# Side-chain swaps in a nanobody modelled against Yarrowia YALI0C03201p

Target, YALI0C03201p from Yarrowia: MSAALREIRFHLCQNGSSSAPLRQFVKNQIGAFQKANPSTKVLVREANGVKPIVFARFDHGHESKIGLDVSSEKEVAERVKSLIEAK

Starting nanobody, numbered sequentially along the chain: EVQLLESGGGLVQPGGSLRLSCAASGRTSGIDDLAWFRQAPGKERELVSEIDDDGFTFYADSVKGRFTISRDNSKNTLYLQMNSLKPEDTAVYYCNAIVYLYNLDRKYWGQGTLVTVSS

A model of the two together, with the target as the first chain:
């Protein structure tokens, strides 16, 4: 099947409006994600002023990223799903 | 608990180089992520670079190509090689560590080391 997801890493600002949907996604959904994917390292880096973005690392060092400056938690979830389903 | 101590700051001319070090002690085996932040006078603290325990790296656009982050796990030490320094790089530089659980991050900060880039 697809290459295994080894790590997913989020950058988000604690206070900025552009990261608000991502903050909601992390609060509401990342726990279930980690429970379903116990072999995947999940990292959340909170830093003032960073753009909301997610990085994915797969088997053999393949890396991808996608921006998460979107209007809703649902759209964050859709982009995260799109990223992890890419090879 | 993790303790972090930065060193290597100083006064340097534009175009010069400095290497910052951050010595980690305590429960260092639990560190998931290490980072350099900086805070210029009158500005908010910003992320400069980070490195995770698998070797992933990130650089802010303003330092990409000039700064290199690295770690020596045998010495529990984080480094930042700063080349082609500019006056805009003048700031107090802070080391940060995360011991990360999904629902909680434990963040540890050093006291900072001052870098001044001035003619």
């Amino acid at each position: 099947m697809s290459a295994a997801l080894r790590e997913i890493r989020f950058h988000l600002c604690q206070n900025g409006s552009s990261s608000a949907p991502l903050r909601q996604f992390v609060k509401n959904q990342i726990g279930a994600f980690q429970k379903a994917n116990p072999s995947t390292k999940v990292l959340v880096r909170e830093a003032n002023g960073v753009k909301p973005i997610v990085f994915a690392r797969f088997d053999h060092g393949h890396e991808s990223k996608i921006g998460l400056d979107v209007s809703s938690e649902k759209e964050v979830a859709e982009r995260v799903k799109s990223l992890i389903e890419a090879k | 608990e993790v303790q972090l101590l930065e060193s290597g700051g100083g006064l340097v001319q534009p175009g010069g180089s400095l290497r910052l070090s951050c010595a980690a002690s305590g429960r260092t085996s639990g560190i998931d992520d290490l980072a350099w932040f900086r805070q210029a006078p009158g500005k908010e603290r910003e992320l400069v670079s980070e490195i995770d325990d698998d070797g992933f790296t990130f650089y802010a656009d303003s330092v990409k190509g000039r700064f290199t982050i690295s770690r020596d796990n045998s010495k529990n030490t984080l480094y930042l090689q700063m080349n082609s320094l500019k006056p805009e790089d003048t700031a107090v530089y802070y080391c940060n560590a995360i011991v990360y659980l999904y629902n909680l991050d434990r963040k540890y900060w050093g006291q900072g080391t001052l870098v001044t880039v001035s003619s």

All structures and binding outcomes described here were computed rather than measured.

(1) The swap D54F replaced a CDR2 aspartate that formed salt bridges with target K41 and R57 and lay near the like charge of target E7. What D54F produced was much weaker predicted binding. No reliable complex was modelled. The salt bridges probably mattered more in this design than any repulsion from E7.

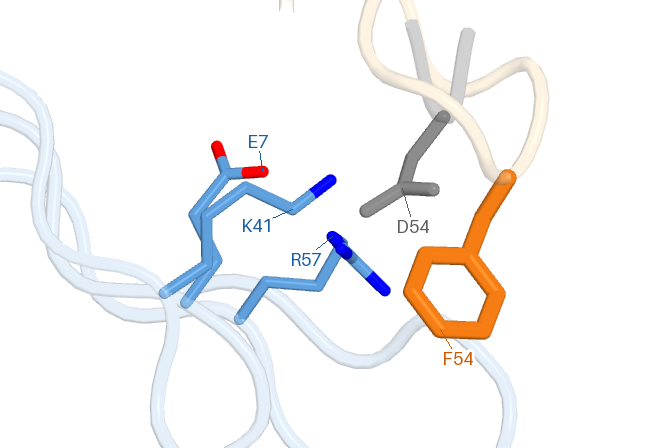
D54F with target E7, K41 and R57, showing the old side chain in gray, the new one in orange and target residues in blue. Each close-up shows one of several predicted models, with close polar atoms joined by dashes; the description keeps to bonds found in a majority of the models.

(2) D33E in CDR1 was combined with N96L in CDR3. Both original residues engaged target R45, D33 by a salt bridge and N96 by a hydrogen bond. For this variant, predicted affinity relative to the running best fell sharply. Its placement on the target was uncertain. Glutamate reaches farther than aspartate and leucine lacks a polar side chain, so either could have disturbed the hold on R45.

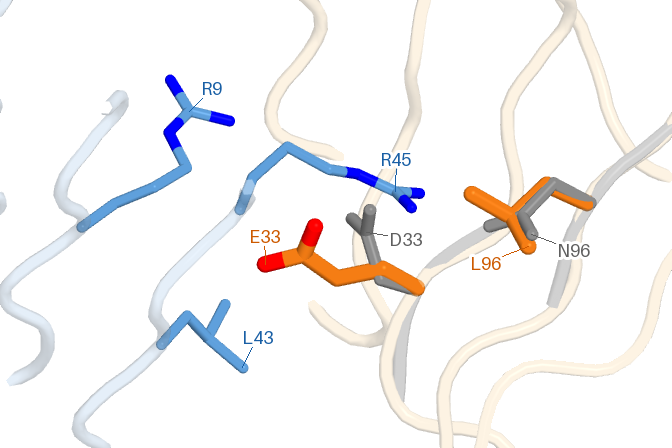
D33E and N96L, laid onto the earlier design's pose, with target R9, L43 and R45.

(3) L34F enlarged a CDR1 residue that only grazed target R45. In comparison to the running best, the binder carrying L34F showed essentially no change in predicted affinity. Phenylalanine made equally marginal contact, suggesting that the added bulk offered the interface little. The swap was not kept.

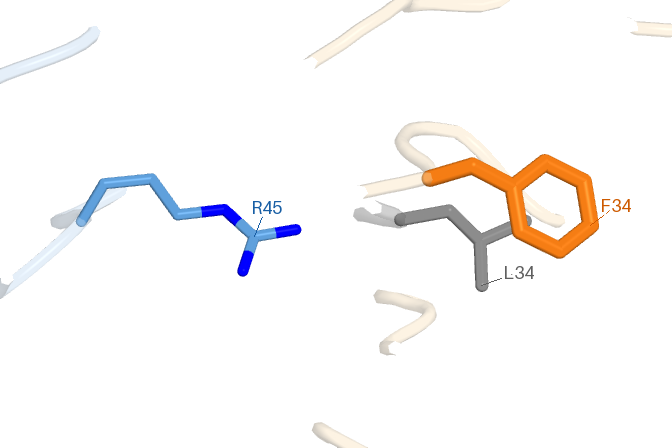
L34F with target R45.

(4) A35Y altered a CDR1 alanine at the fringe of target R45, and Y102I a CDR3 tyrosine with no consistent target contact. Together they produced much weaker predicted binding. The model gave no dependable arrangement of the chains. Tyrosine may have crowded the space beside R45, although an effect of Y102I on the loop could not be excluded.

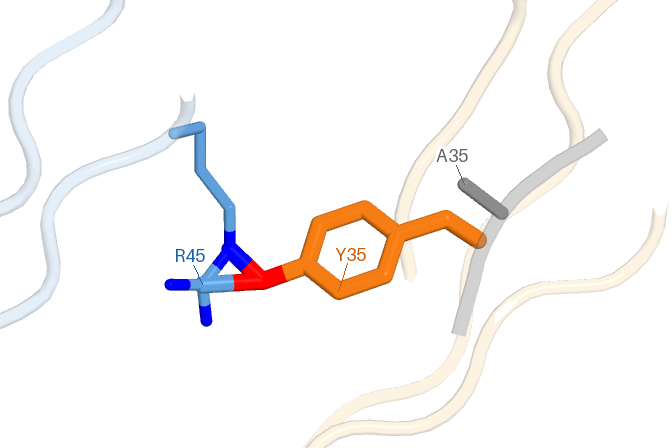
A35Y with target R45.

(5) D32N and E50Q turned acids into amides. D32, in CDR1, brushed target L43, while E50, in CDR2, formed salt bridges with target R9 and R45 and a hydrogen bond with H11. For this variant, computed affinity fell steeply, and no binding mode was established. Glutamine can hydrogen-bond but cannot balance the arginines' charge, which made E50Q the likelier cause.

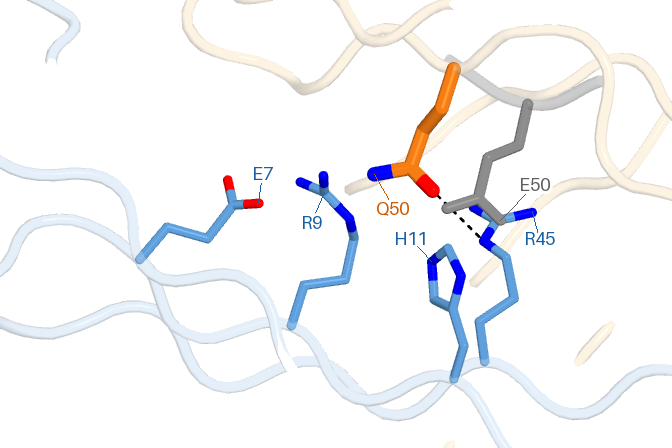
E50Q with target E7, R9, H11 and R45.

(6) L34S and E50S placed serines at the residue skimming target R45 and at the glutamate linking target R9, H11 and R45. In comparison to the running best, this binder showed a large loss of predicted affinity. It could not be placed reliably. Serine has neither glutamate's reach nor its charge, so the result again suggested a need for E50, though shrinking L34 may also have destabilized the nanobody.

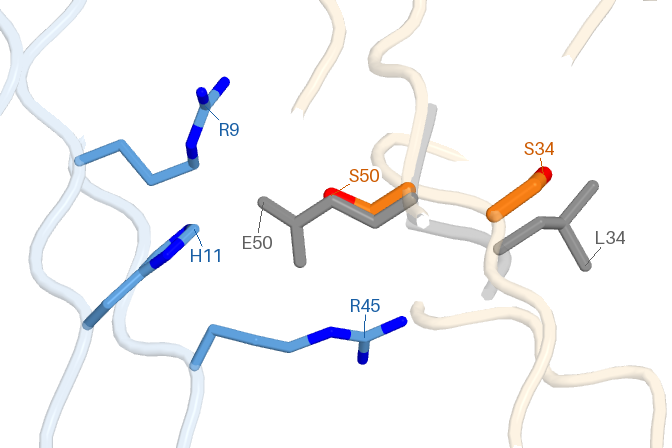
E50S and L34S with target R9, H11 and R45.

(7) F58L changed a CDR2 phenylalanine that rested against target H11. What it produced was weaker predicted binding, with no well-defined complex. Leucine is hydrophobic too, but probably could not reproduce the fit of a flat ring against the histidine.

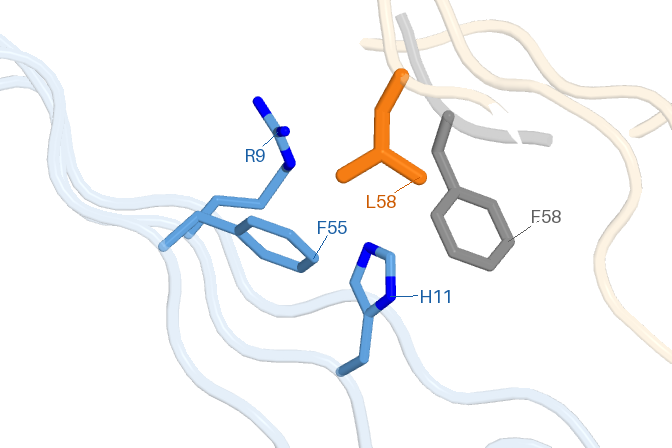
F58L with target R9, H11 and F55.

(8) Y100L and D105R both lay in CDR3, where Y100 had only glancing contact with target V42 and D105 had no regular partner. For this variant, predicted affinity rose, and it became the running best. L100 packed against target K41 and L43, and R105 against V44, while binder D54 lost its salt bridge with K41. Leucine and the aliphatic stem of arginine plausibly suited the nonpolar surface of this target strand, but their contributions were not separated.

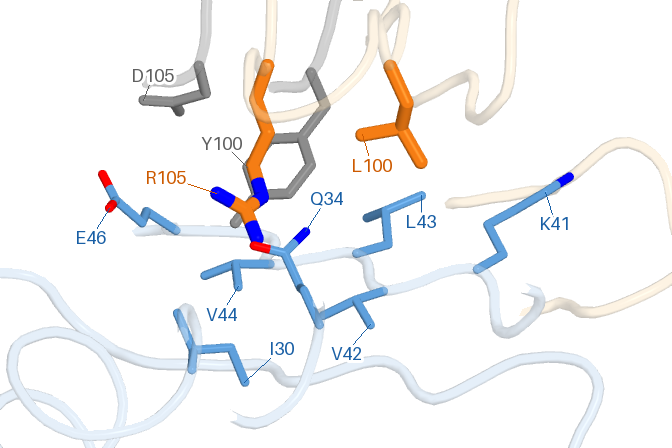
Y100L and D105R with target K41, V42, L43 and V44, among others.

(9) A35T and F58H replaced the alanine bordering target R45 and the ring lying on target H11. In comparison to the running best, the binder carrying them showed a major loss of predicted affinity. Its docking was unresolved. Histidine is smaller and more polar than phenylalanine, and branched threonine needs more room than alanine, so either could have spoiled the fit.

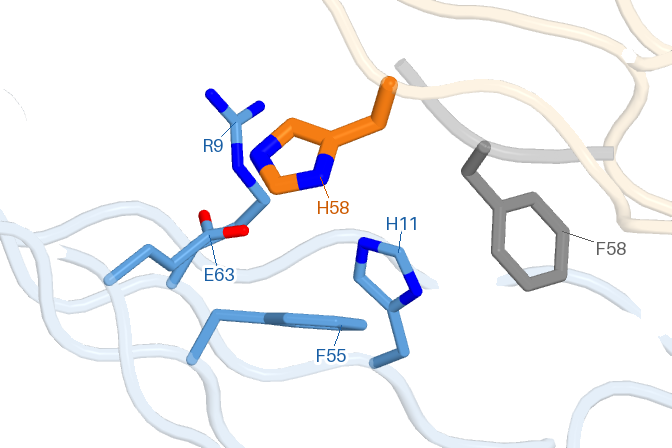
F58H with target R9, H11, F55 and E63.

(10) D52T and F56S were made in CDR2. D52 formed a salt bridge with target R9 but sat near the negative E7, and F56 packed against target R9 and F55. The pair produced much tighter predicted binding and entered the running best. T52 stayed against R9, and S56 hydrogen-bonded to target E63. Elsewhere, binder R105 gained packing with target L43, D33 lost a salt bridge with R9, and D54 now lay near the like charge of E63. Relief of repulsion from E7 and the new hydrogen bond may together have outweighed the losses.

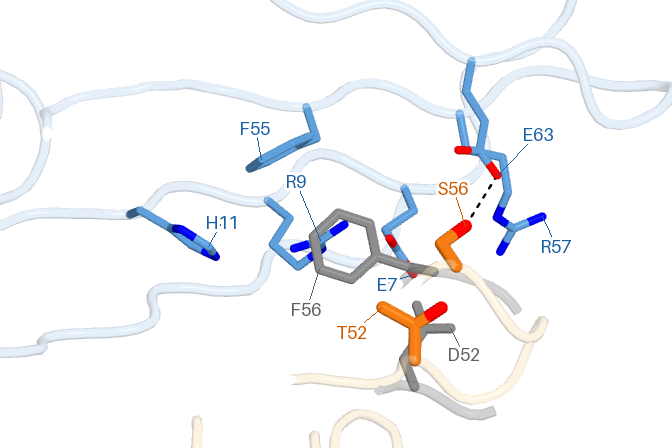
D52T and F56S with target E7, R9, F55 and E63, among others.

(11) D32P and A35L changed CDR1, where D32 now formed a salt bridge with target K41 and A35 remained at the edge of R45. For this variant, predicted affinity fell sharply. No trustworthy complex emerged. Proline removed the charge and would restrict the backbone, while leucine added bulk beside R45, and either might have been responsible.

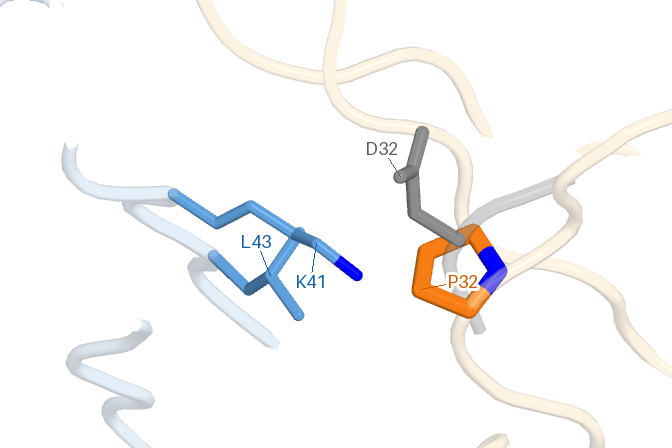
D32P with target K41 and L43.

(12) S56P replaced the serine hydrogen-bonded to target E63, and N103D a CDR3 asparagine lightly touching Q34 on a target helix. In comparison to the running best, this binder showed a large loss of computed affinity. P56 merely skimmed target R9, R57 and E63, D103 remained marginal at Q34, and binder R105 lost its packing with target L43. Binder D54 no longer lay near E63. The missing hydrogen bond was a plausible cause, though not an isolated one.

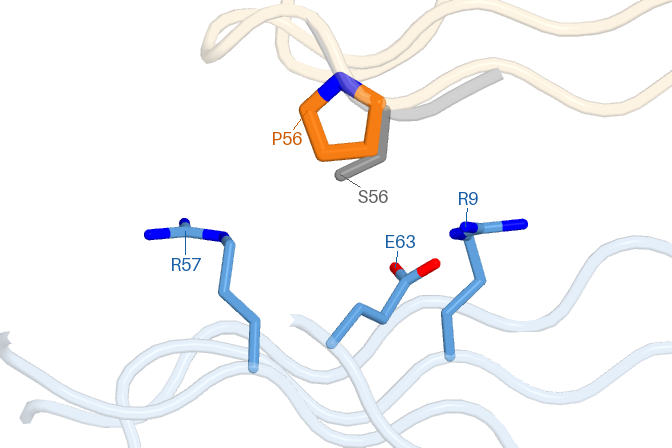
S56P with target R9, R57 and E63.

(13) D33S and F58Y altered the aspartate that contacted target L43 and paired with R45, and the phenylalanine against target H11. What they produced was much weaker predicted binding. S33 hydrogen-bonded to R45, and Y58 packed against H11 and target F55. Binder L47 and E50 gained packing with R45, whereas R105 lost it with L43. Trading a salt bridge for a neutral hydrogen bond may have been costly, but the tyrosine hydroxyl could also have contributed.

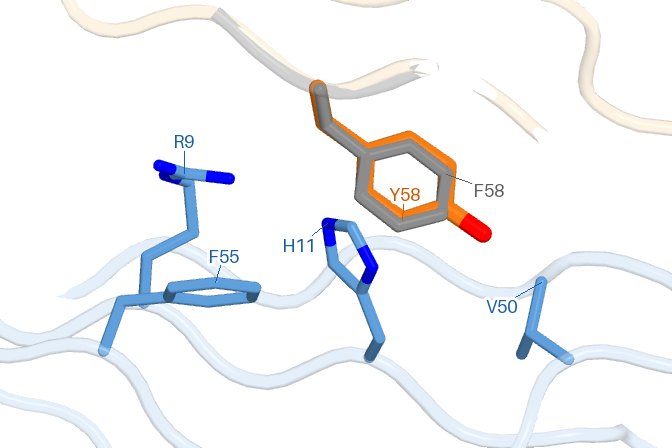
F58Y with target R9, H11, V50 and F55.

(14) D54F was tested again on the current running best, in which D54 formed a salt bridge with target R57, no longer paired with K41, and lay near both E7 and E63. For the D54F variant, predicted affinity rose, and the swap was carried forward. F54 packed against target R57 and G61. The reversal from variant 1 probably reflected the changed surroundings: the aspartate now offered less attraction and met more repulsion, so a neutral ring on the arginine was the better trade.

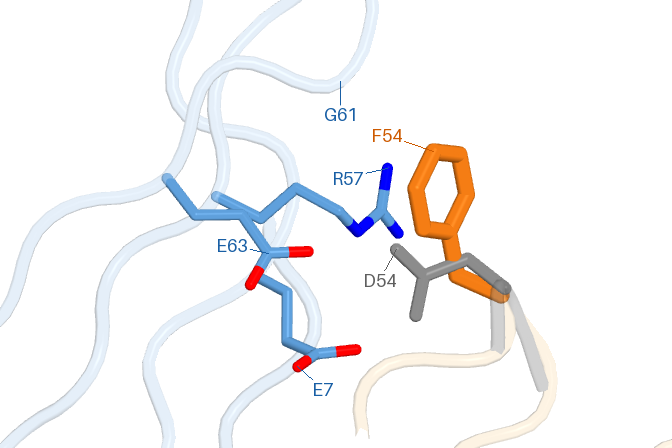
D54F with target E7, R57, G61 and E63.

(15) F58Q and N103D replaced the ring against target H11 and the asparagine just reaching target Q34. In comparison to the running best, this binder showed a severe loss of predicted affinity and had no settled position on the target. Flexible, polar glutamine was probably a poor substitute for the ring, although N103D was also shared with variant 12.

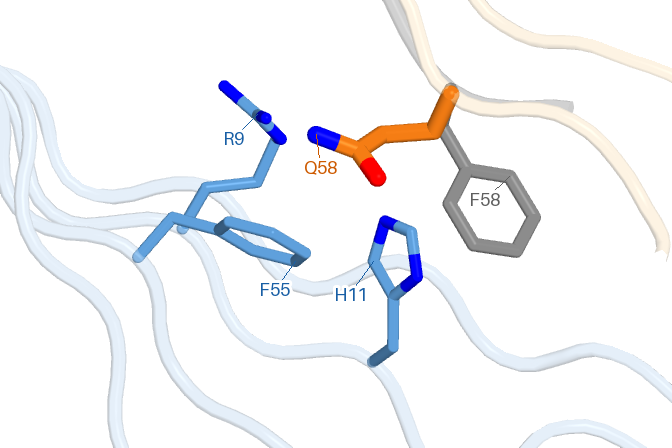
F58Q with target R9, H11 and F55.

(16) D33E, this time alone, lengthened the acid that lay against target L43 and formed a salt bridge with R45. It produced weaker predicted binding. E33 kept the salt bridge, but neither it nor binder I98 packed against L43, while binder E50 gained packing with target H11. With charge unchanged, the shorter aspartate appeared to permit a closer fit around L43.

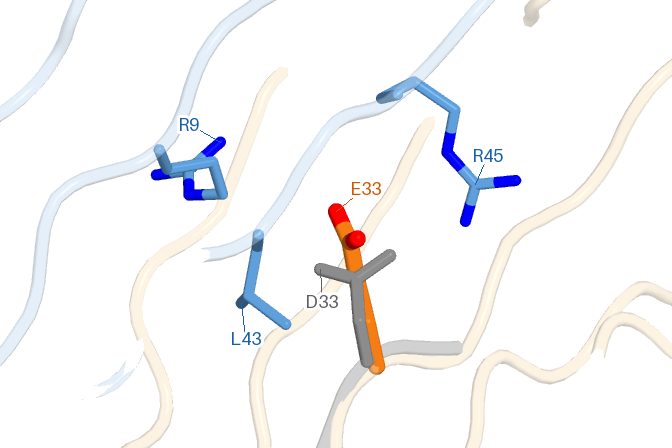
D33E with target R9, L43 and R45.

(17) D32R reversed the charge paired with target K41, and F54L replaced the ring lying against target R57 and G61. For this variant, predicted affinity fell. R32 contacted target L43 but sat near the like charge of K41. L54 packed against target R6, E7, K41 and R57, with a backbone hydrogen bond to R57, and binder T52 gained contacts with E7 and L43. However, binder D33 and I98 lost their packing with L43, and L100 with K41. Repulsion and disrupted packing may have outweighed the additions.

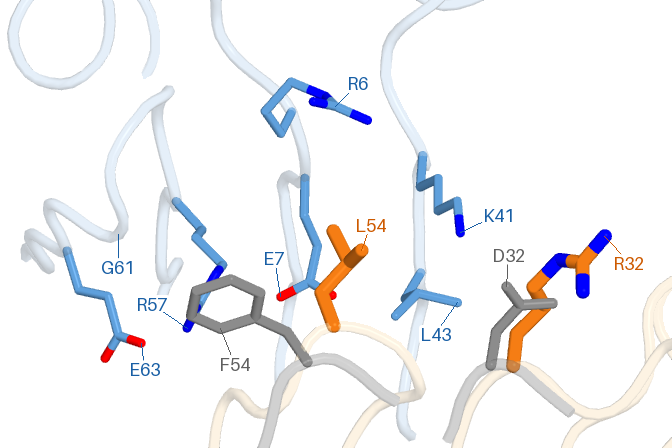
F54L and D32R with target E7, K41, L43 and R57, among others.

(18) F58L was repeated on the current running best, where F58 still rested against target H11. In comparison to that design, the binder carrying F58L showed a large loss of predicted affinity. Again the complex was poorly defined, suggesting that the gains elsewhere had not made this ring dispensable.

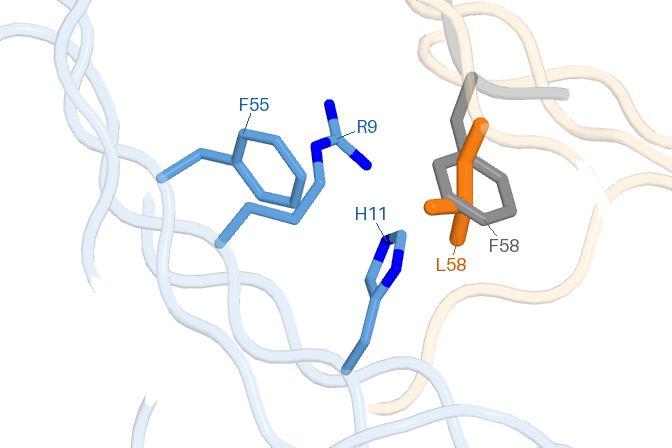
F58L with target R9, H11 and F55.

(19) F58N and N103H changed the phenylalanine against target H11 and the asparagine grazing target Q34. Together they produced much weaker predicted binding, and no credible binding mode was found. Loss of the ring was the likelier explanation given the F58L results, but N103H was not tested alone.

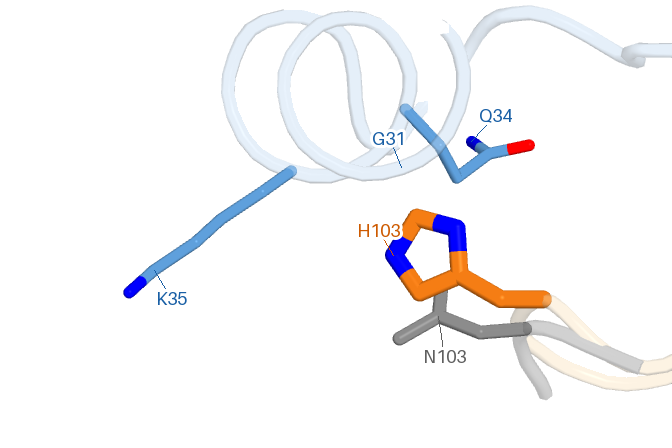
N103H, laid onto the earlier design's pose, with target G31, Q34 and K35.

The best design overall was variant 14, carrying D52T, D54F, F56S, Y100L and D105R. It was predicted to bind much more tightly than the starting nanobody, through a confidently modelled interface.

Final sequence: EVQLLESGGGLVQPGGSLRLSCAASGRTSGIDDLAWFRQAPGKERELVSEITDFGSTFYADSVKGRFTISRDNSKNTLYLQMNSLKPEDTAVYYCNAIVLLYNLRRKYWGQGTLVTVSS

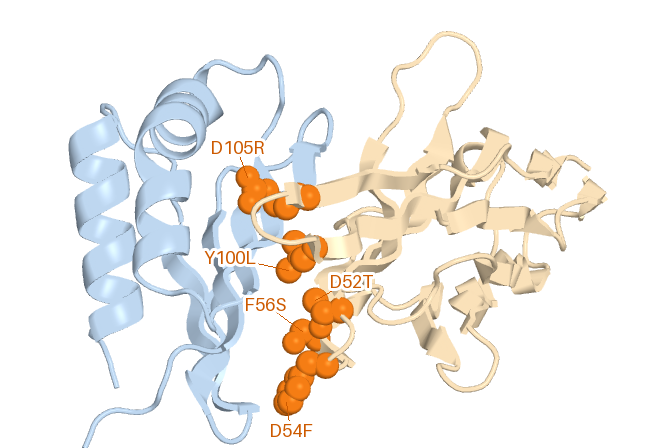
The final complex, with the target in pale blue, the binder in pale orange and side chains differing from the start as orange spheres.

The predictions favored a binder that met the target's basic strand residues with well-placed acids. Binder E50 engaged target R9, H11 and R45, D33 and N96 also held R45, and D32 and D53 paired with K41. At binder position 33, aspartate was preferred to the longer glutamate. Near target E7 and E63, neutral side chains were favored: threonine at binder position 52 and hydrogen-bonding serine at 56, introduced together, and phenylalanine at 54 once the aspartate there had lost its link to K41.

Nonpolar contacts completed the modelled interface. Binder F58 lay against target H11, and every variant replacing it fared worse, including leucine alone. Binder I98, L100 and the stem of R105 covered target L43 and its neighbors, while framework F37 and L47 met target A47. On the evidence of paired swaps only, the predictions also argued against neutralizing E50, enlarging A35, placing proline at binder position 32 or 56, and setting a positive charge opposite target K41.